How does a binder grip a helical surface where nonpolar side chains lie among arginines and glutamates? It has to cover the greasy patch without stranding the neighbouring charges away from water or a partner. That is the problem this site on Vibrio uroporphyrinogen-III synthase poses for a nanobody.

The target sequence: MSVLVTRPGKPGEALCHQLQAAGIEAAHHPLIDFHAGSELVQLPHRLAQCDLVIAVSQQAVLYSQEYLNQHGLSWPSDIRYLAIGQKTAQLLSNFTQQTVNYPAVSDSENFLSLPELNAPTGLRVEILRGNGGRDLIAQQLKSQGALVNYCEVYQREMLPFNARVAVSAWQKAAVNSIIITSEQQLRFFVTQIAEYDAPWLLDQTFYVPSERIAHDARSLGIKHIIAVGSASNSDLVAAVLAGKNDRNHE

The starting nanobody: QVQLQESGGGLVQPGGSLRLSCAASGFDFSKSFMSWVRQAPGEGREWVSDILAKGNFKFYADSVKGRFTIARDNVKNTLYLLMDSLKSDDTAVYYCARFEGPQLGSDPDYDHWGQGTQVTVSS

Predicted starting complex, target first:
């Protein structure tokens, strides 16, 4: 068994090391990279001039926190904080030392129903995000009279690769399993390889965090999919080890 | 020289259906990856769906999954979007777009765009 790990950055490196420590060959092939955003240096000025911060991803929180730390700065204590989802809210709460509210279901309708947004006229809102993304929350808040700005605190870039070179190398390394931790990364991976070698792609065993992503993979024609139920490195390693044992007992 | 012409939009009630078409010319359609992208008034462009050159790999945004179907006819050089169970949030100008395969996944800078076709969902 040889596993291709696509999880980016240091968590992906750590996953490779954990697989190798468990006796499983692993190679790191990140599909995305993260960088400081074009507006990150403006963050302290933006925070000083807003009433409410909305964080739309864990990366937005992490890049903002790193910048504040590097400059000896803190999150303002006299403003309010919201997040679009639970994990982002927990992370931001840890750094701001405040309760950070988030919607029970991570969508725009539920987010806009939060009590912190019940009287948005004149509210100065700073949305911490990456490059791209949708404007629905900002546009709806603006239509209700809020003064909304984005602060691009990080950038996410897709990492294209040469399918001929990569698949050749992976075939030589006997790669037969692939860990992919998001639907966007699955789409990108398929898009990079499918025109070159769809048979190789569809024959791999995919380890994915959720049944929703597994369903997407099945609809693409991928034959062997394991929905791990978690995106944690430890649960991914456990699932790969369980899959190795199942192959040995067939 | 590359030309993309969308059609099939219109006014429809919630729960209704529409079929959008995109006539393509000036390039090798059968070797191109194609997308549908939409833009609601006062908003940025939102990716809707991709289809790869042979039509055997299709991708959908979460907001349309299970309701929309992308298809292509490589003989007629035509891209389609079959829209079912339409909602007011689907109101937008719909564009077809060409992208250069893998590097353009979620990139809003597609290399060519059509004129767009208006879809309006209102009760």
């Amino acid at each position: 068994m040889s596993v291709l790990v696509t999880r980016p950055g240091k968590p992906g490196e750590a996953l490779c090391h954990q697989l190798q420590a468990a006796g499983i060959e692993a190679a790191h092939h990140p599909l995305i990279d993260f960088h400081a955003g074009s507006e990150l240096v403006q963050l302290p000025h933006r925070l000083a001039q807003c009433d409410l911060v909305i964080a739309v991803s864990q990366q937005a929180v992490l890049y903002s926190q790193e910048y504040l730390n590097q400059h000896g700065l803190s999150w303002p204590s006299d403003i309010r904080y919201l997040a679009i989802g639970q994990k982002t809210a927990q992370l931001l709460s840890n750094f701001t030392q405040q309760t950070v509210n988030y919607p029970a279901v991570s969508d725009s309708e539920n987010f806009l129903s939060l009590p912190e947004l019940n009287a948005p006229t004149g509210l100065r809102v700073e949305i911490l995000r990456g490059n791209g993304g949708r404007d629905l929350i900002a546009q709806q808040l603006k239509s209700q009279g809020a003064l909304v700005n984005y602060c691009e605190v990080y950038q996410r870039e897709m990492l294209p690769f040469n399918a001929r070179v990569a698949v050749s190398a992976w075939q030589k390394a006997a790669v037969n399993s692939i860990i992919i931790t998001s639907e966007q990364q699955l789409r990108f991976f398929v898009t990079q390889i499918a025109e070159y070698d769809a048979p190789w792609l569809l024959d791999q065993t995919f380890y994915v965090p959720s049944e929703r992503i597994a369903h997407d993979a099945r609809s693409l024609g991928i034959k062997h999919i394991i929905a791990v139920g978690s995106a944690s490195n430890s649960d991914l390693v456990a699932a790969v080890l369980a899959g190795k044992n199942d192959r040995n007992h067939e | 020289q590359v030309q993309l012409q969308e059609s099939g939009g219109g006014l429809v009630q919630p729960g209704g259906s529409l079929r959008l078409s995109c006539a393509a010319s000036g390039f090798d359609f059968s070797k191109s990856f194609m997308s549908w992208v939409r833009q609601a008034p006062g908003e940025g462009r939102e990716w809707v769906s991709d289809i790869l050159a042979k039509g055997n790999f299709k991708f959908y945004a979460d907001s349309v999954k299970g309701r929309f179907t992308i298809a292509r006819d490589n003989v007629k050089n035509t891209l389609y979007l079959l829209m079912d169970s339409l909602k007011s949030d689907d109101t937008a100008v719909y564009y077809c777009a060409r992208f250069e395969g893998p590097q353009l996944g979620s990139d809003p800078d597609y290399d060519h765009w059509g004129q767009g076709t208006q879809v309006t969902v209102s009760s």

Residues are numbered sequentially along each chain, not by an antibody scheme. Every structure and outcome here is a computed prediction, with no binding measurement behind it.

At the start, the binder's CDR2 lays Phe57 and Phe59 across the target's Val190 and Leu220, while its Asp50 forms a salt bridge with target Arg187. The framework adds further charge pairs, and CDR3 offers mainly Pro102 against target Thr191. Each trial makes its swaps in the incumbent, the best binder so far.

What happens in trial 1, when CDR3 receives F99W and L104F?

Result: The variant is superior by the score, and both swaps are kept. Binder Phe99 only grazes target Thr191, whereas the larger Trp99 packs against it. Binder Leu104 has no steady partner, but Phe104 just reaches the target's Met158 and Pro160. Broader rings plausibly close small gaps, though neither swap can claim the gain alone.

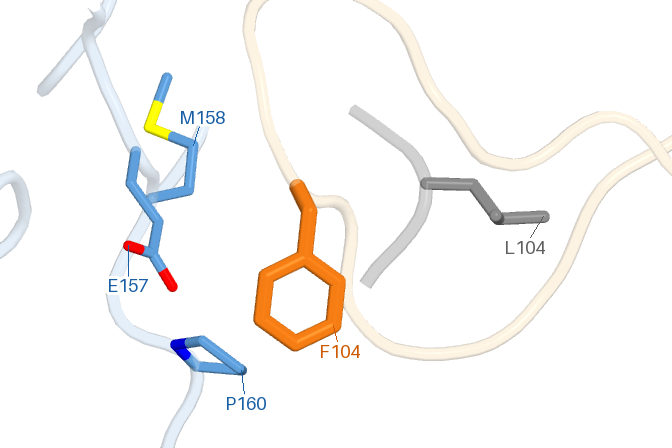
L104F near target Glu157, Met158 and Pro160, with the old binder laid onto the new pose, the old side chain gray, the new one orange and the target's residues blue. Dashes in these pictures mark polar contacts in a single prediction; some don't hold up in repeat predictions, and the text doesn't count them.

How does trial 2 fare with A53P, G101P, Q103G and D107V?

Result: The modelled interaction gets stronger, and all four enter the incumbent. In CDR2, Pro53 rests on target Glu195, which alanine only brushes. In CDR3, Pro101 gains a light touch on target Thr191 and Gln192, Gly103 gives up glutamine's faint contact with target Pro160, and position 107 stays unengaged. The prolines may help by stiffening their loops as well as by adding contact.

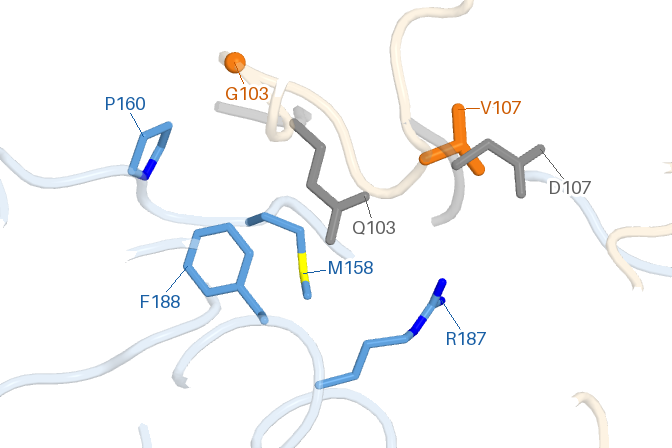
Q103G and D107V, with target Met158, Pro160, Arg187 and Phe188.

Trial 3 introduces two hydroxyls through F33Y and P102T. What follows?

Result: The pair is predicted to be helpful and is carried forward. The CDR1 ring at 33 shifts from target Glu195 to Thr191, while binder Thr102, like the proline before it, skims target Pro160. Elsewhere, the backbone of binder Pro101 gains a hydrogen bond to target Gln192, and binder Leu52 and Phe59 lose their packing on Thr191. The benefit may come from this wider resettling.

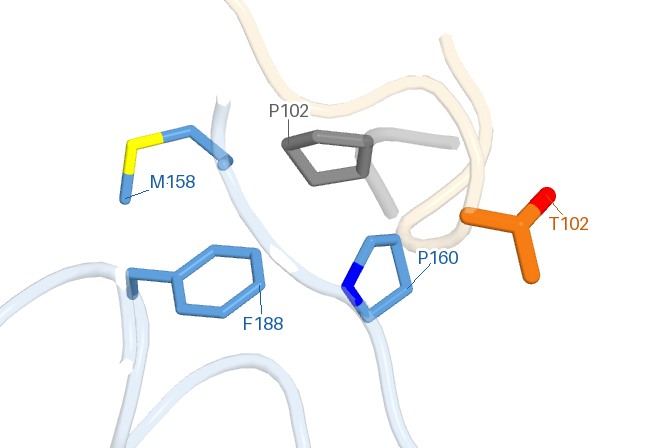
P102T, with target Met158, Pro160 and Phe188.

What should we expect from F59Y and S106L in trial 4?

Result: They are computed to be strongly unfavorable, so the incumbent stays. There, binder Phe59 lies against target Arg187, Val190 and Leu220, and binder Ser106 grazes target Gly132. The variant cannot be placed reliably, so any explanation is inference: tyrosine may bury an unpaired hydroxyl, or leucine may crowd the target loop.

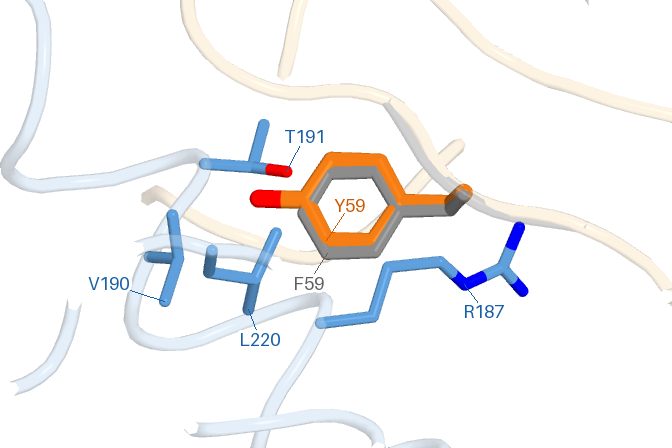
F59Y laid onto the earlier design's pose, with target Arg187, Val190, Thr191 and Leu220.

And if trial 5 alters CDR3 with P101F and F104Y?

Result: This design is far inferior by the score and is dropped. Binder Phe101 packs against target Met158, Phe188 and Thr191, but the backbone hydrogen bond to Gln192 is gone. Binder Phe104, by now seated on target Arg187 and Phe188, becomes a tyrosine with no lasting contact. The new ring at 101 may displace the one at 104, so that contact gained in one place is paid for in another.

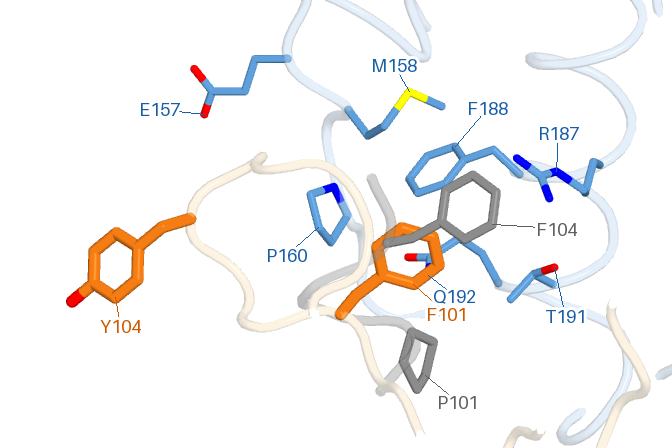
P101F and F104Y, with target residues including Met158, Arg187, Phe188, Thr191 and Gln192.

Where do P53R, F57L, F104L and S106Y take trial 6?

Result: They are expected to reduce affinity greatly, and none is kept. In the incumbent, Phe57 nestles among target Val190, Ala194, Ala198, Leu201, Leu202 and Leu220, a hydrophobic hollow that leucine may fill less well. The swaps also replace the binder's proline on target Glu195, its ring on Arg187 and Phe188, and its serine near Gly132. With four changes and no trustworthy pose, the cause cannot be singled out.

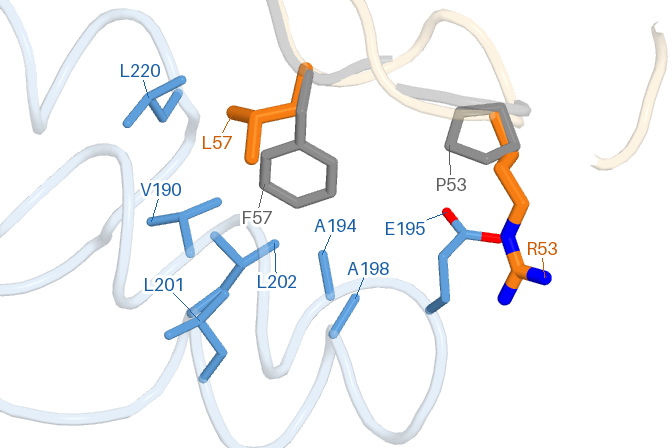
F57L and P53R laid onto the earlier pose, with target residues including Val190, Glu195, Leu202 and Leu220.

What do K54H, T102Y and F104E do in trial 7?

Result: The modelled interaction gets much weaker, and the incumbent stands. Before the swaps, binder Lys54 leans on target Glu195, Thr102 brushes target Pro160, and Phe104 covers target Arg187 and Phe188. Afterwards, no dependable arrangement emerges. Glutamate could in principle pair with arginine, but it is probably a poor substitute for a ring against Phe188. Losing lysine's charge beside Glu195 may also cost something.

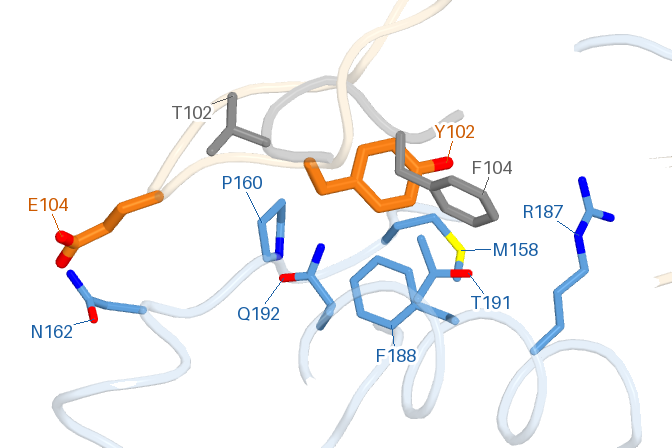
T102Y and F104E, with target residues including Met158, Pro160, Arg187 and Phe188.

How about Y33D with P53A in trial 8?

Result: The combination is predicted to be very harmful and is discarded. It removes the binder ring lying on target Thr191 and the proline on target Glu195, and the new contacts are uncertain. Since the starting design docks with Ala53, suspicion leans toward Asp33, which trades a broad surface for a negative charge near Glu195.

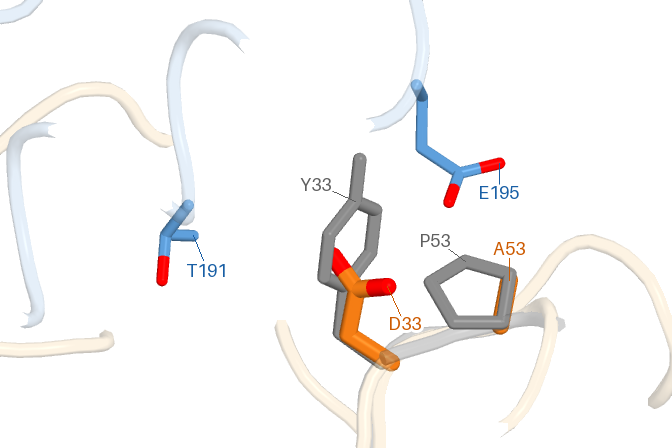
Y33D and P53A laid onto the earlier pose, with target Thr191 and Glu195.

Trial 9 puts D50F and F59Y into CDR2. Which way does it go?

Result: By the score it is far inferior, and the incumbent remains. Both original binder residues engage target Arg187, Asp50 through a salt bridge and Phe59 through packing. Phenylalanine at 50 cannot balance the arginine's charge, a plausible loss. However, the variant has no reliable pose, and F59Y could be responsible too.

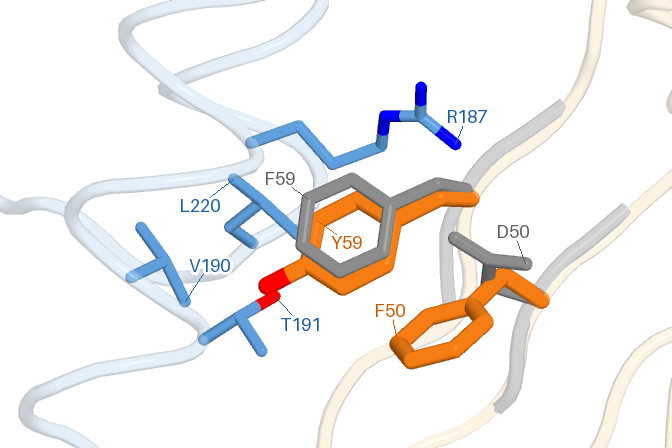
D50F and F59Y laid onto the earlier pose, with target Arg187, Val190, Thr191 and Leu220.

What comes of P53H and T102S in trial 10?

Result: These swaps are computed to be unfavorable and are not adopted. Binder His53 still packs against target Glu195, and Ser102 keeps a faint touch on target Pro160. Binder Tyr33 even gains a hydrogen bond to the backbone of target Thr191, while binder Leu52 and Asp62 gain packing on target Thr191 and Arg212, respectively. The contacts do not explain the decline.

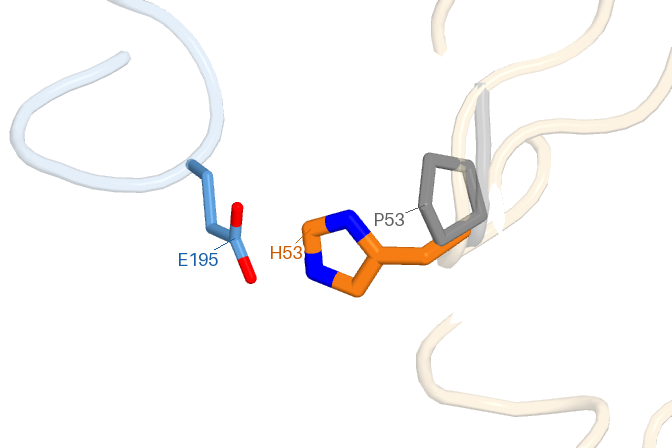
P53H beside target Glu195.

What is the effect of F57L and S106T in trial 11?

Result: A large reduction in affinity is expected, so the incumbent is retained. The variant finds no convincing placement. Threonine adds just a methyl group near target Gly132, while leucine removes the binder's ring from the hollow around target Val190, Leu202 and Leu220. F57L is shared with trial 6 and seems the likelier cause, although position 106 may have little spare room.

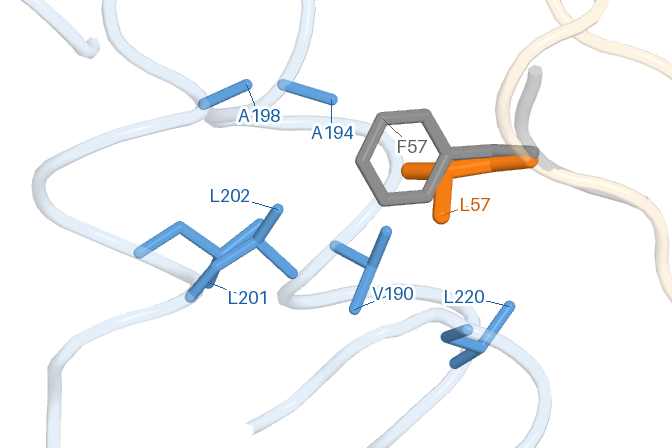
F57L laid onto the earlier pose, with target Val190, Ala194, Ala198, Leu201, Leu202 and Leu220.

How does trial 12 turn out, with D28T, G103S and D109K?

Result: The trio is expected to enhance affinity, and this design becomes the incumbent. None of these binder positions, one in CDR1 and two in CDR3, holds a steady target contact before or after, so direct contacts offer no explanation. Removing two acids and adding a lysine makes the binder more positive, which might suit the site's acidic residues. A change in loop shape is also possible.

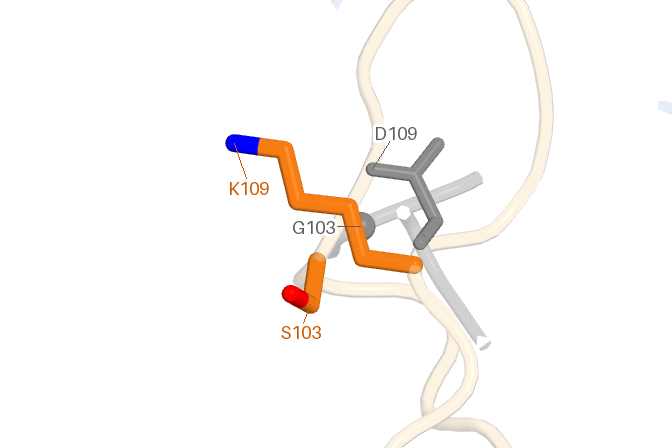
G103S and D109K, with no target residue close enough to be drawn.

What do K54M, F59Y and T102Q bring to trial 13?

Result: They are predicted to be severely harmful and are left behind. The incumbent's Lys54 and Thr102 only skim target Glu195 and Pro160, respectively, whereas its Phe59 presses on target Arg187, Val190 and Leu220. The variant's geometry is unresolved, but F59Y disturbs the most engaged of the three positions and again accompanies a large loss.

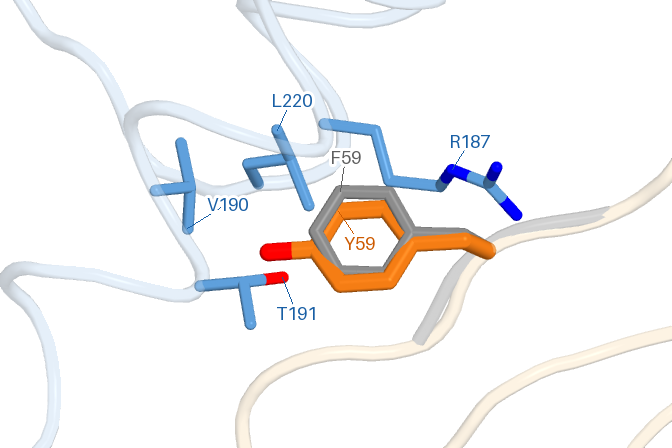
F59Y overlaid on the earlier pose, among target Arg187, Val190, Thr191 and Leu220.

Suppose trial 14 combines F59Y with F104Y. What then?

Result: The modelled interaction becomes far weaker, and neither swap survives. In the present incumbent, Phe104 sits against target Met158, Pro160 and Phe188, so it has largely nonpolar neighbours, as binder Phe59 does. No credible pose shows where the tyrosines go. A hydroxyl that leaves water needs a new hydrogen-bond partner, and these spots may offer none in the right position.

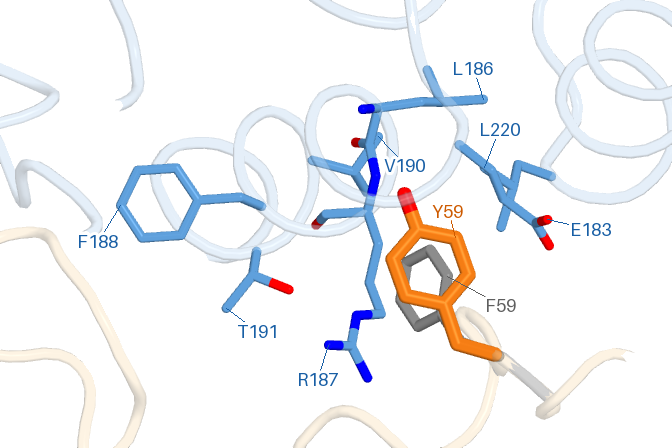
F59Y laid onto the earlier pose, with target residues including Leu186, Arg187, Val190 and Leu220.

How does the binder respond to L52D and S106A in trial 15?

Result: The pair is computed to be highly unfavorable, leaving the incumbent in place. Binder Leu52 lightly touches target Val190, Thr191 and Ala194, and binder Ser106 now hydrogen-bonds to target Asn131. Aspartate would put a charge beside a mostly nonpolar surface, and alanine lacks serine's hydroxyl. Either could explain why the variant cannot be docked with confidence.

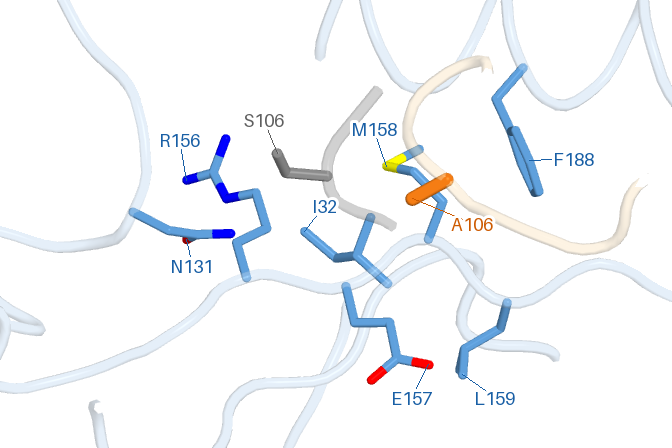
S106A laid onto the earlier pose, with target residues including Asn131, Arg156 and Met158.

What does trial 16 yield with Y33D, P53A, W99Y and S106D?

Result: It is greatly inferior by the score and is set aside. The incumbent's Tyr33 and Pro53 both rest on target Glu195, its Trp99 lies on target Thr191, and its Ser106 bonds to target Asn131. The new contacts cannot be read reliably. Because Y33D and P53A already produce a large loss in trial 8, we learn little about the other two swaps.

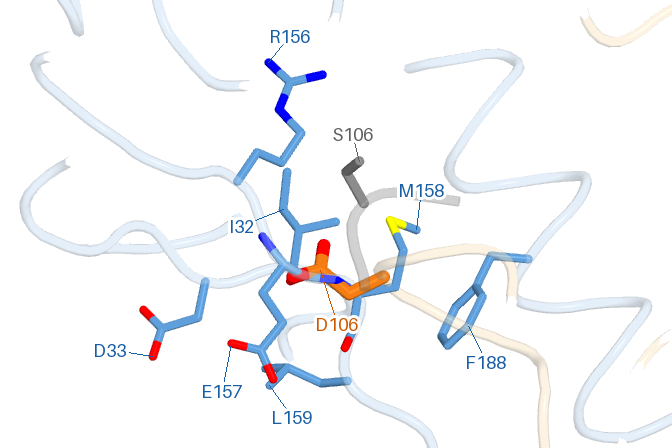
S106D laid onto the earlier pose, with target residues including Asp33, Arg156, Glu157 and Met158.

The best design overall is the incumbent from trial 12, far superior to the start by the score and with a confidently predicted interface. It carries D28T, F33Y, A53P, F99W, G101P, P102T, Q103S, L104F, D107V and D109K.

Its sequence: QVQLQESGGGLVQPGGSLRLSCAASGFTFSKSYMSWVRQAPGEGREWVSDILPKGNFKFYADSVKGRFTIARDNVKNTLYLLMDSLKSDDTAVYYCARWEPTSFGSVPKYDHWGQGTQVTVSS

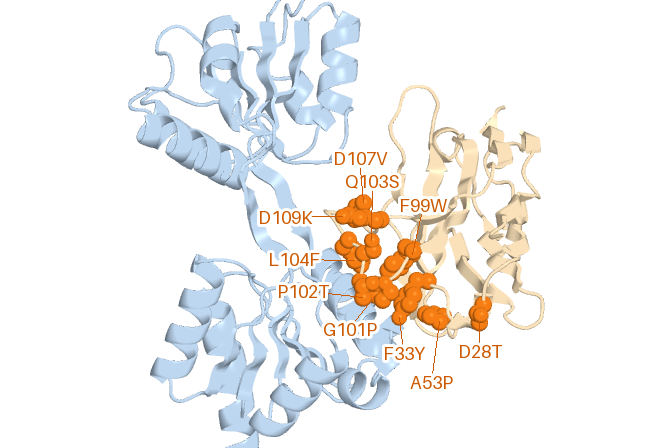
The whole final complex, with the target pale blue, the binder pale orange and the side chains that differ from the start as orange spheres.

So what does this target want from a binder? The predictions favor phenylalanines at binder positions 57 and 59, covering the helical patch around target Val190 and Leu220, with binder Asp50 and Trp47 meeting the charge and flank of target Arg187. In the framework, Lys65 pairs with target Glu183 and Asp216, and the Gly42 backbone bonds to target Gln139, though no trial tests the framework.

Around that core, they favor binder Tyr33 and Pro53 on target Glu195, Trp99 on target Thr191, and Phe104 on target Met158, Pro160 and Phe188. CDR3 adds hydrogen bonds from the Pro101 and Gly105 backbones and from Ser106 to target Gln192, Met158 and Asn131, respectively.

The predictions disfavor binders carrying leucine at 57, tyrosine at 59 or 104, an acid at 33, 52 or 104, phenylalanine at 50 or 101, or any tested replacement for Ser106. Each of those swaps comes in company, so the warnings are firmest where they recur with different partners, above all for F59Y.